User: What surface does this minibinder cover? The target is a peptidase S24/S26A/S26B/S26C domain-containing protein from unclassified Candidatus Rokubacteria, possibly just one domain of it.

Target: MIDLLRDVLAREGACWVREASPSMAPLVRPGDELCLTPVPPARLRAGALVGYRRADRLVVHRVLARRRAFVVTKGDALGDPDSPVAWEDVVGRVVALRTPAGRRVDLAAFPWPLLDRALAVLAVVGARFEPGGPAWKALRAPFHLVARLARGAR

Starting binder: RRLAIRDLSPAEIVQLALDAGVQTEADWRAFMARLKRAVERGSDPAEFARRNREYLERTGRFPPPDLD

A model of the two together, with the target as the first chain:
Amino acid sequence: MIDLLRDVLAREGACWVREASPSMAPLVRPGDELCLTPVPPARLRAGALVGYRRADRLVVHRVLARRRAFVVTKGDALGDPDSPVAWEDVVGRVVALRTPAGRRVDLAAFPWPLLDRALAVLAVVGARFEPGGPAWKALRAPFHLVARLARGAR
Amino acid sequence: RRLAIRDLSPAEIVQLALDAGVQTEADWRAFMARLKRAVERGSDPAEFARRNREYLERTGRFPPPDLD
Repeated sequence: MIDLLRDVLAREGACWVREASPSMAPLVRPGDELCLTPVPPARLRAGALVGYRRADRLVVHRVLARRRAFVVTKGDALGDPDSPVAWEDVVGRVVALRTPAGRRVDLAAFPWPLLDRALAVLAVVGARFEPGGPAWKALRAPFHLVARLARGAR
Repeated sequence: RRLAIRDLSPAEIVQLALDAGVQTEADWRAFMARLKRAVERGSDPAEFARRNREYLERTGRFPPPDLD
């Protein structure tokens, strides 16, 4: 499955995949379609939504930090970071989403590069607080606001 | 003040796991469970990761999640 996805990306430059996981809520929700494109390591910035291989499935999570040998990622709705992601497991970045209702969001267009970085910073800061506590909830509000503005009513 | 797991950044946690010898999802889950308990009890995270790798090198097995 993932090898076919890599081949499609190499030949066509983009591929739409369906999101089944709630791990990137509230911005990305189950039933959304995500547009992946190839990304060279130098262009994958903190805050970007990255698709990476884990076993035989694709995971789409937010980049929190880059290191020489690995990428630090985390789902927006999750408390813990992901296990280490090797660069060779990176498949692509997400540049757009489509909701089941048909709304399209261009995640590569202004102001998303700035919003992505802000959300990544908030995710790193939020990791210092107990999930469900008042500080955690306060740090989640920007995620919900960004999602509402991007997606509309749903 | 006693350190908690949340005093470690996501990048520090991932680096500690690599230093400890995590390779599989099962290793990661076991390591995270043990790291959280160890930090709660006041252990130094870097020393914990080093001891984890020493155990792995000595025994050939990743420390199970219930190992003290």

Advisor: It covers a patch of strands and loops, including the target's Asp80 to Pro84 loop, and part of a neighbouring helix. Every structure here, like every gain, loss or tie, is a computational estimate rather than a measurement.

User: Taking the starting binder as the running best, is its Val14Ile variant predicted to be better, worse or tied?

Advisor: Far worse. Val14, in the binder's first helix, rests against the target's Phe70, Val72, Pro81 and Pro84. Isoleucine leaves no reliable binding arrangement, suggesting that this hydrophobic spot has little spare room.

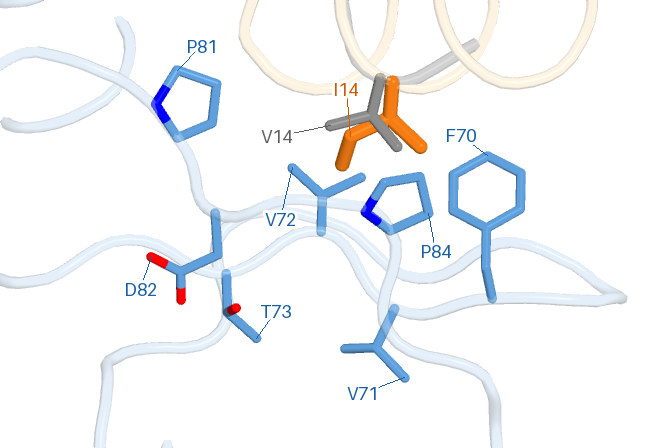
Val14Ile overlaid on the earlier pose near target Phe70, Val72, Pro81 and Pro84, with the old side chain gray, the new orange and the target blue. Each close-up shows one of several predicted models, with close polar atoms joined by dashes; the text follows the consensus of the predictions, so the two can differ.

User: Does Glu25Ala hold the target more firmly than the running best?

Advisor: No, far less firmly, by prediction. Glu25, in the second helix, forms a salt bridge with the target's Arg54 and a hydrogen bond with its Ser83. Alanine can make neither, and the binder's placement becomes uncertain.

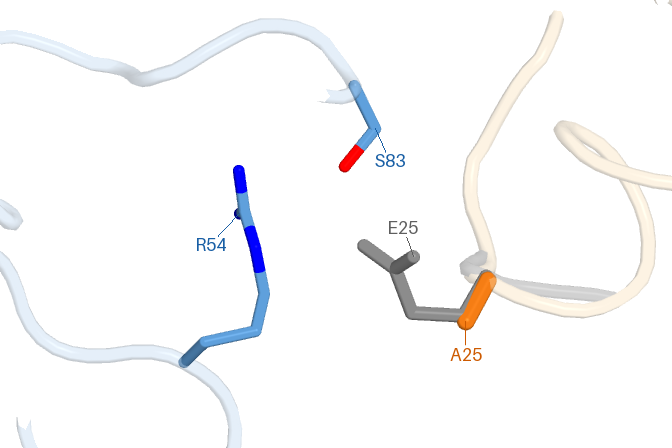
Glu25Ala overlaid on the earlier pose, beside target Arg54 and Ser83.

User: What does Val14Pro do to affinity?

Advisor: It raises predicted affinity, and this design becomes the running best. Proline keeps the target's Val72, Pro81 and Pro84 but lets go of Phe70, while the binder's Ala11 gains a backbone hydrogen bond to target Arg67. The compact ring may let the helix settle more favorably.

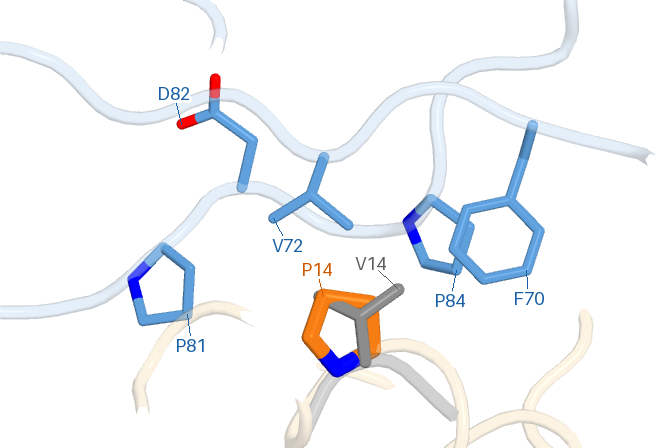
Val14Pro among target Phe70, Val72, Pro81 and Pro84.

User: Does Lys36Leu sacrifice binding strength?

Advisor: Yes, a great deal of predicted strength. Lys36, in the second helix, pairs with the target's negatively charged Asp80. Leucine cannot form that salt bridge, which may be why no dependable complex emerges.

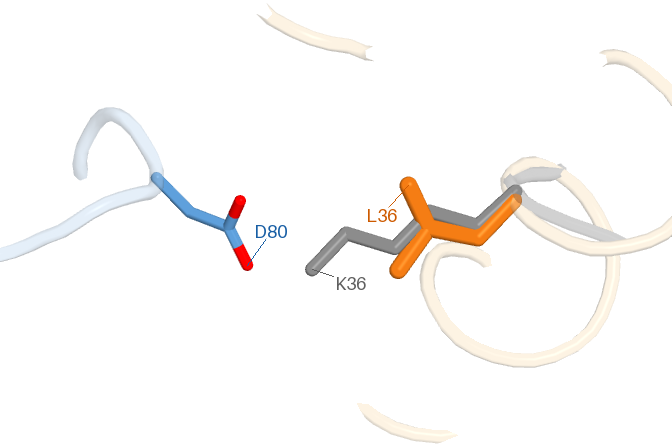
Lys36Leu overlaid on the earlier pose, beside target Asp80.

User: Is Arg6Pro better, worse or a tie?

Advisor: A predicted tie, so arginine stays. In the running best, this loop residue lies against the target's Arg128 and Phe129 and forms a salt bridge with Glu130. Proline trades these for a backbone hydrogen bond to Arg128, and binder Pro14 loses touch with target Pro81. The arginine side chain seems dispensable.

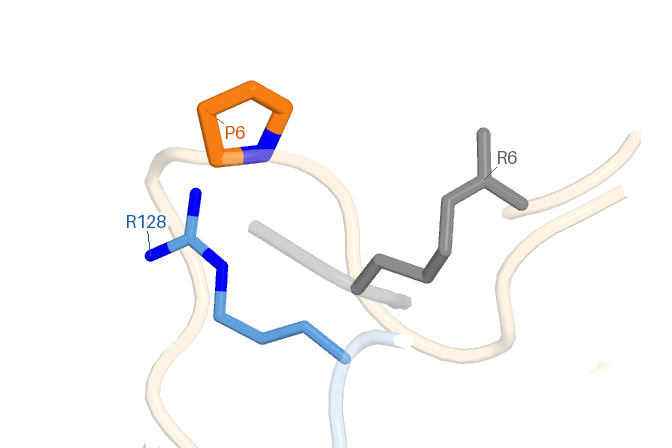
Arg6Pro near target Arg128, with the old binder overlaid on the new pose.

User: Is the target bound more firmly with Leu18Ile?

Advisor: No, about as firmly in the prediction, so leucine remains. Both isomers reach from the first helix to the target's Phe70 and Pro84. Binder Arg6 slips off target Arg128, and binder Pro14 off target Pro81, at no apparent cost.

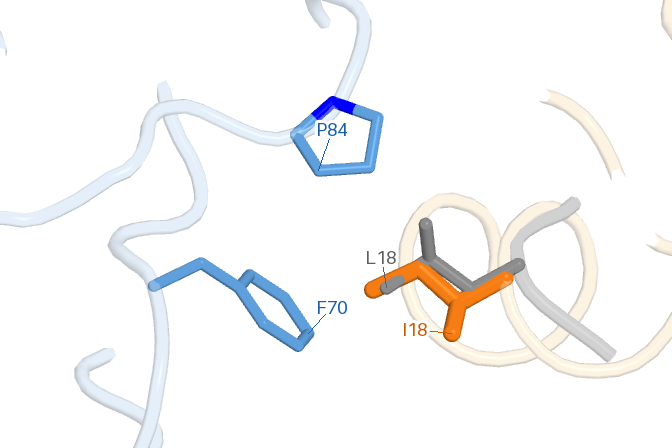
Leu18Ile beside target Phe70 and Pro84.

User: How does Met32Asn affect affinity?

Advisor: It sharply reduces predicted affinity. Met32, in the second helix, leans on the target's Asp80, which the shorter, polar asparagine only grazes. Methionine's reach and nonpolar bulk probably help it fit against this loop.

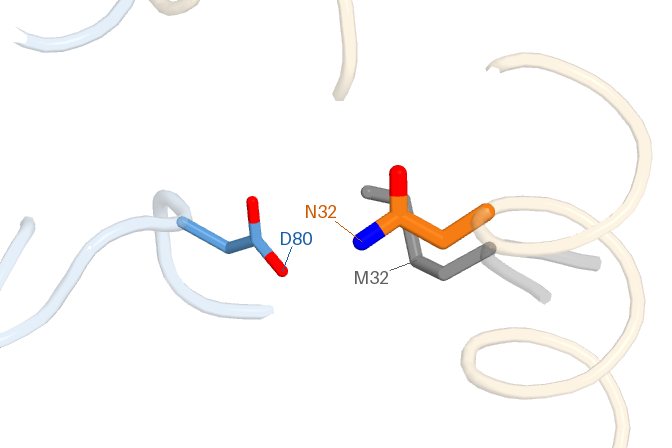
Met32Asn beside target Asp80.

User: Does Pro14Gln cost binding strength?

Advisor: Yes, the computed loss is large. Glutamine keeps the target's Val72 and Pro84, reaches Phe70 and hydrogen-bonds to the Asp82 backbone, but gives up Pro81. Binder Pro10 also loses target Val124, and binder Ala11 its bond to target Arg67. A longer, polar side chain seems to shift the helix, whatever new bond it offers.

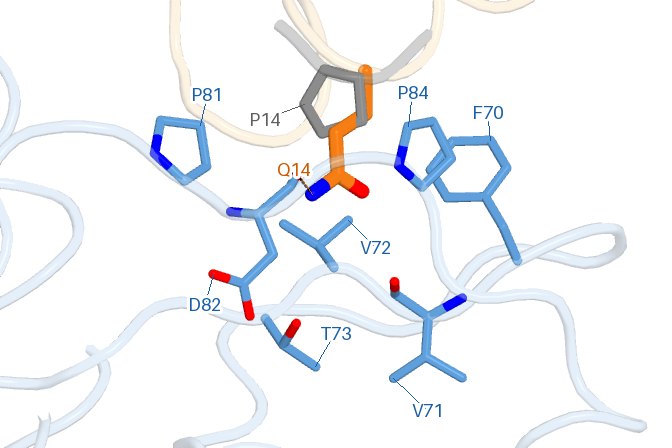
Pro14Gln among target Phe70, Val72, Pro81, Asp82 and Pro84.

User: Would you call Trp28Phe better, worse or tied?

Advisor: Far worse, as modelled. Trp28, in the second helix, spreads across the target's Pro81, Asp82, Ser83 and Pro84. With phenylalanine, the binder finds no convincing position, so a smaller aromatic ring apparently cannot stand in for the broad indole.

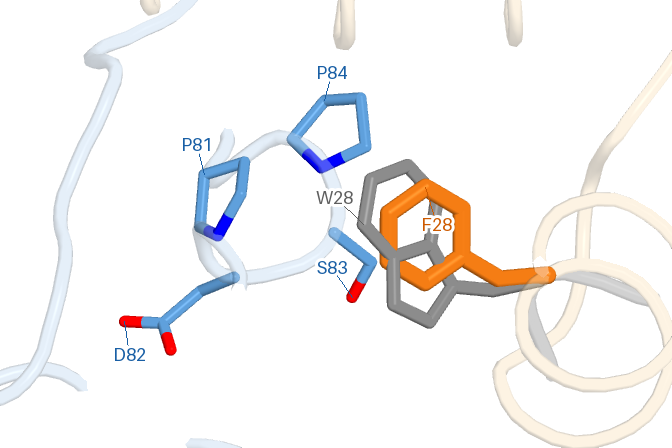
Trp28Phe overlaid on the earlier pose, against target Pro81 through Pro84.

User: Does Pro10Gln give a firmer hold than the running best?

Advisor: No, the predicted hold is weaker. Pro10, early in the first helix, meets the target's Leu64, Pro81, Val124 and Ala127. Glutamine adds Lys74 and a hydrogen bond to the Gly79 backbone but abandons Leu64 and Val124, and those hydrophobic contacts are probably worth more.

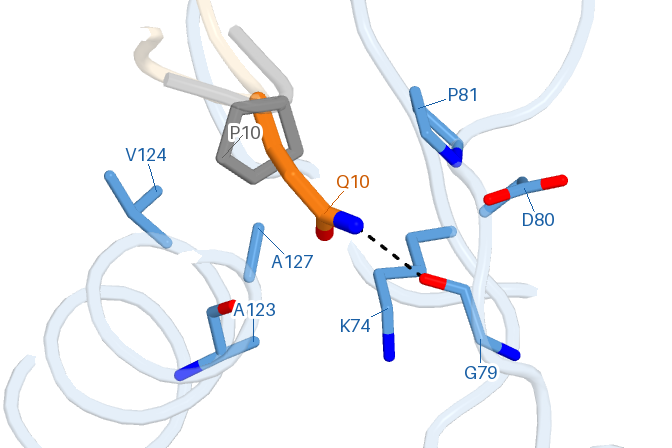
Pro10Gln near target Lys74, Gly79, Pro81, Val124 and Ala127.

User: What happens to affinity with Glu25Leu?

Advisor: Predicted affinity falls steeply. Leucine restores bulk that alanine lacks, but cannot pair with the target's Arg54 or hydrogen-bond to its Ser83, and the complex is again poorly defined. Filling the space seems insufficient.

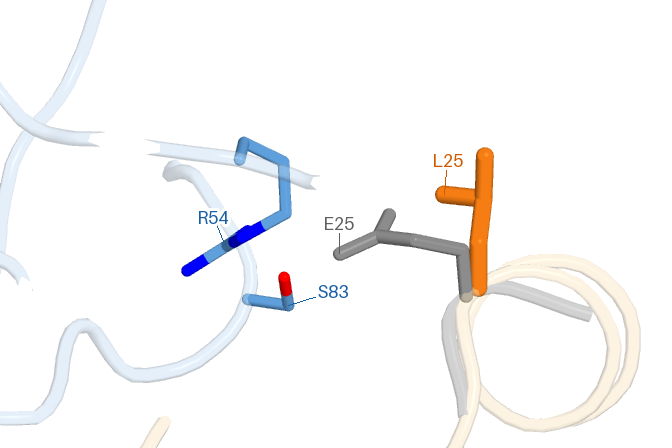
Glu25Leu overlaid on the earlier pose, near target Arg54 and Ser83.

User: Is binding strength sacrificed with Glu25Asp?

Advisor: Yes, heavily, according to the prediction. Aspartate keeps the charge but is one carbon shorter, and only brushes the target's Arg54 and Ser83. Binder Pro14 also parts from target Pro81. Reach appears to matter alongside charge.

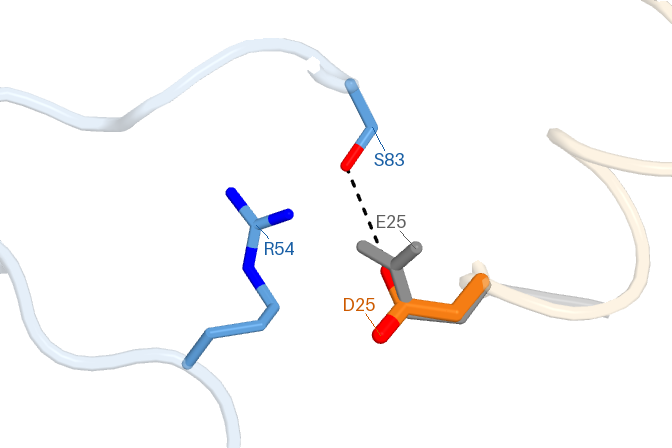
Glu25Asp near target Arg54 and Ser83.

User: How would you tag Pro10Ile: better, worse or tie?

Advisor: Better in the prediction, so it joins Val14Pro in the running best. Isoleucine retains the target's Leu64, Pro81, Val124 and Ala127 and adds Lys74, although binder Arg6 no longer rests against target Arg128. Unlike glutamine, it extends the contact without giving up hydrophobic partners, which may explain the gain.

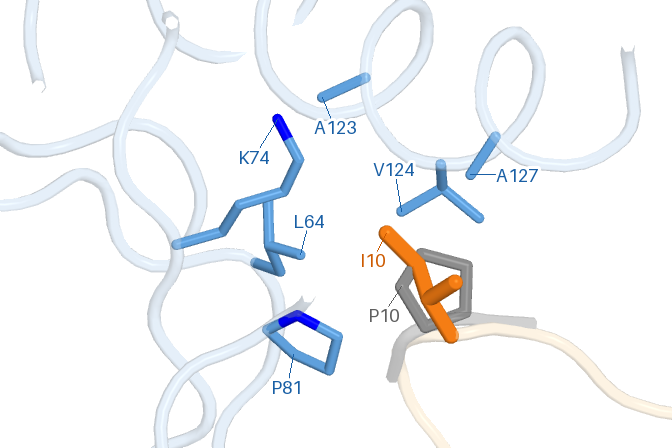
Pro10Ile among target Leu64, Lys74, Pro81, Val124 and Ala127.

User: Does Ala46Val leave the target more firmly bound?

Advisor: No, predicted binding is about the same, and the change is not kept. Position 46 lies in the binder's third helix, where neither residue makes lasting contact with the target.

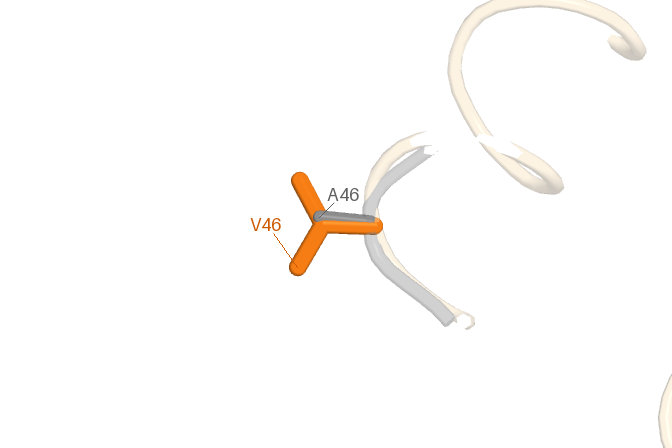
Ala46Val, with no target residue close enough to draw.

User: What does Ala11Ser do to affinity?

Advisor: It leaves predicted affinity essentially alone, so alanine stays. This first-helix position hydrogen-bonds to the target's Arg67 through the backbone, which serine does equally well.

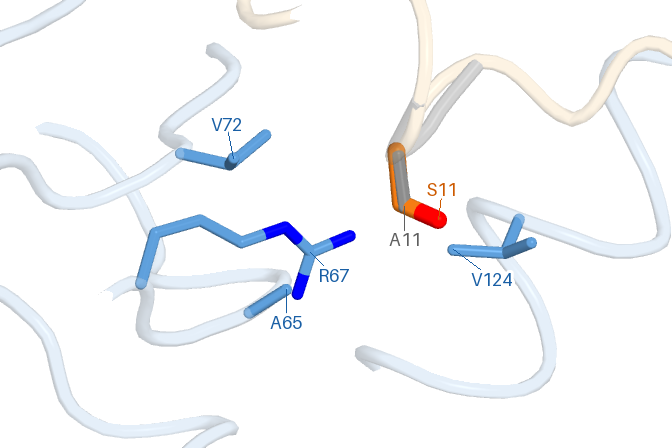
Ala11Ser near target Ala65, Arg67, Val72 and Val124.

User: Does Pro14Phe give up binding strength?

Advisor: Yes, the predicted drop is severe. In the running best, Pro14 nestles among the target's Phe70, Val72, Pro81 and Pro84. Phenylalanine yields no trustworthy placement. Like isoleucine and glutamine, it is probably too large here.

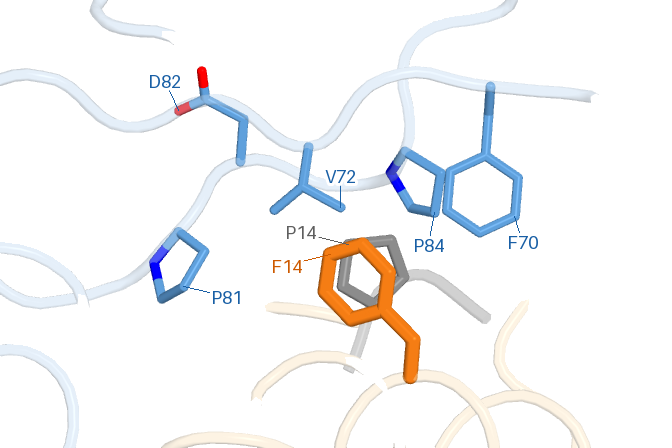
Pro14Phe among target Phe70, Val72, Pro81 and Pro84.

User: Is Glu25Arg better, worse or level?

Advisor: Far worse, by prediction, with no settled binding mode. Glutamate's bonds to the target's Arg54 and Ser83 give way to a positive charge that likely repels Arg54.

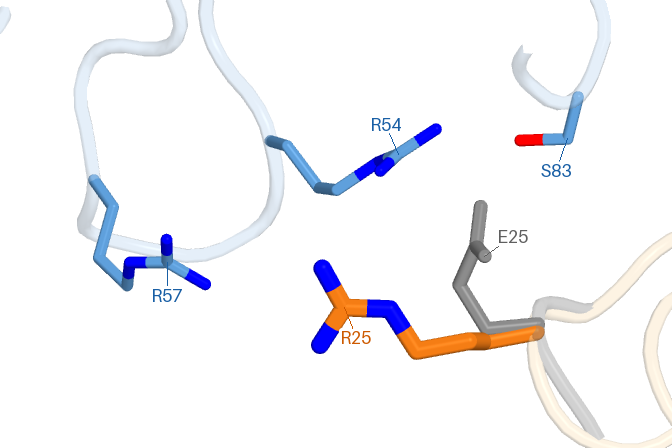
Glu25Arg overlaid on the earlier pose, near target Arg54, Arg57 and Ser83.

User: Does Trp28Thr bind more firmly than the running best?

Advisor: No, it is expected to bind far less firmly. Threonine is presumably much too small to replace tryptophan's cover over the target's Pro81 to Pro84 stretch, and the binder has no well-defined position.

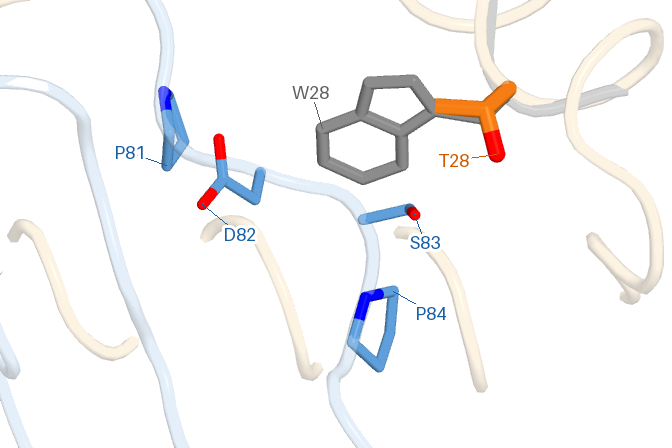
Trp28Thr overlaid on the earlier pose, against target Pro81 through Pro84.

User: Which design is best overall?

Advisor: The Pro10Ile/Val14Pro design, which is predicted to bind far better than the starting binder and has a confidently modelled interface.

Final binder: RRLAIRDLSIAEIPQLALDAGVQTEADWRAFMARLKRAVERGSDPAEFARRNREYLERTGRFPPPDLD

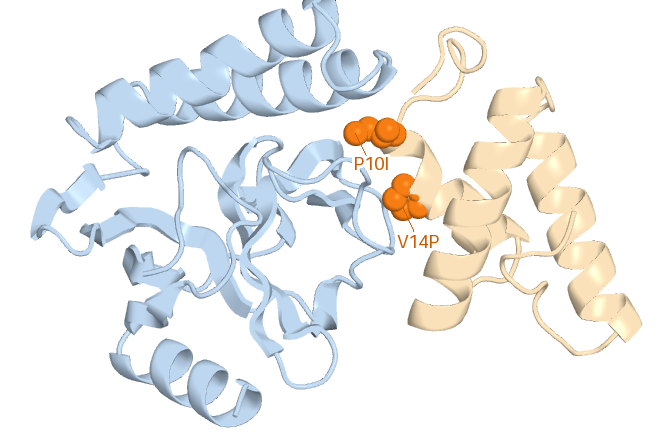
The whole final complex, with the target pale blue, the binder pale orange and the side chains that differ from the start as orange spheres.

User: So what does this target want from a binder?

Advisor: The predictions favor closely fitted nonpolar side chains on the binder's first helix. Position 10 does best with isoleucine, reaching the target's Leu64, Lys74 and Val124. Position 14 needs something compact, preferably proline, against target Val72, Pro81 and Pro84. Position 18 accepts leucine or isoleucine.

On the second helix, they favor glutamate at 25 for the target's Arg54 and Ser83, tryptophan at 28 across its Pro81 to Pro84 loop, and methionine at 32 and lysine at 36 for its Asp80. Binder positions 6, 11 and 46 tolerate the changes tried.

The predictions argue against enlarging position 14, trading hydrophobic contact for a glutamine hydrogen bond at 10 or 14, shrinking 28 or 32, removing the charge at 36, and shortening, neutralizing or reversing the acidic side chain at 25.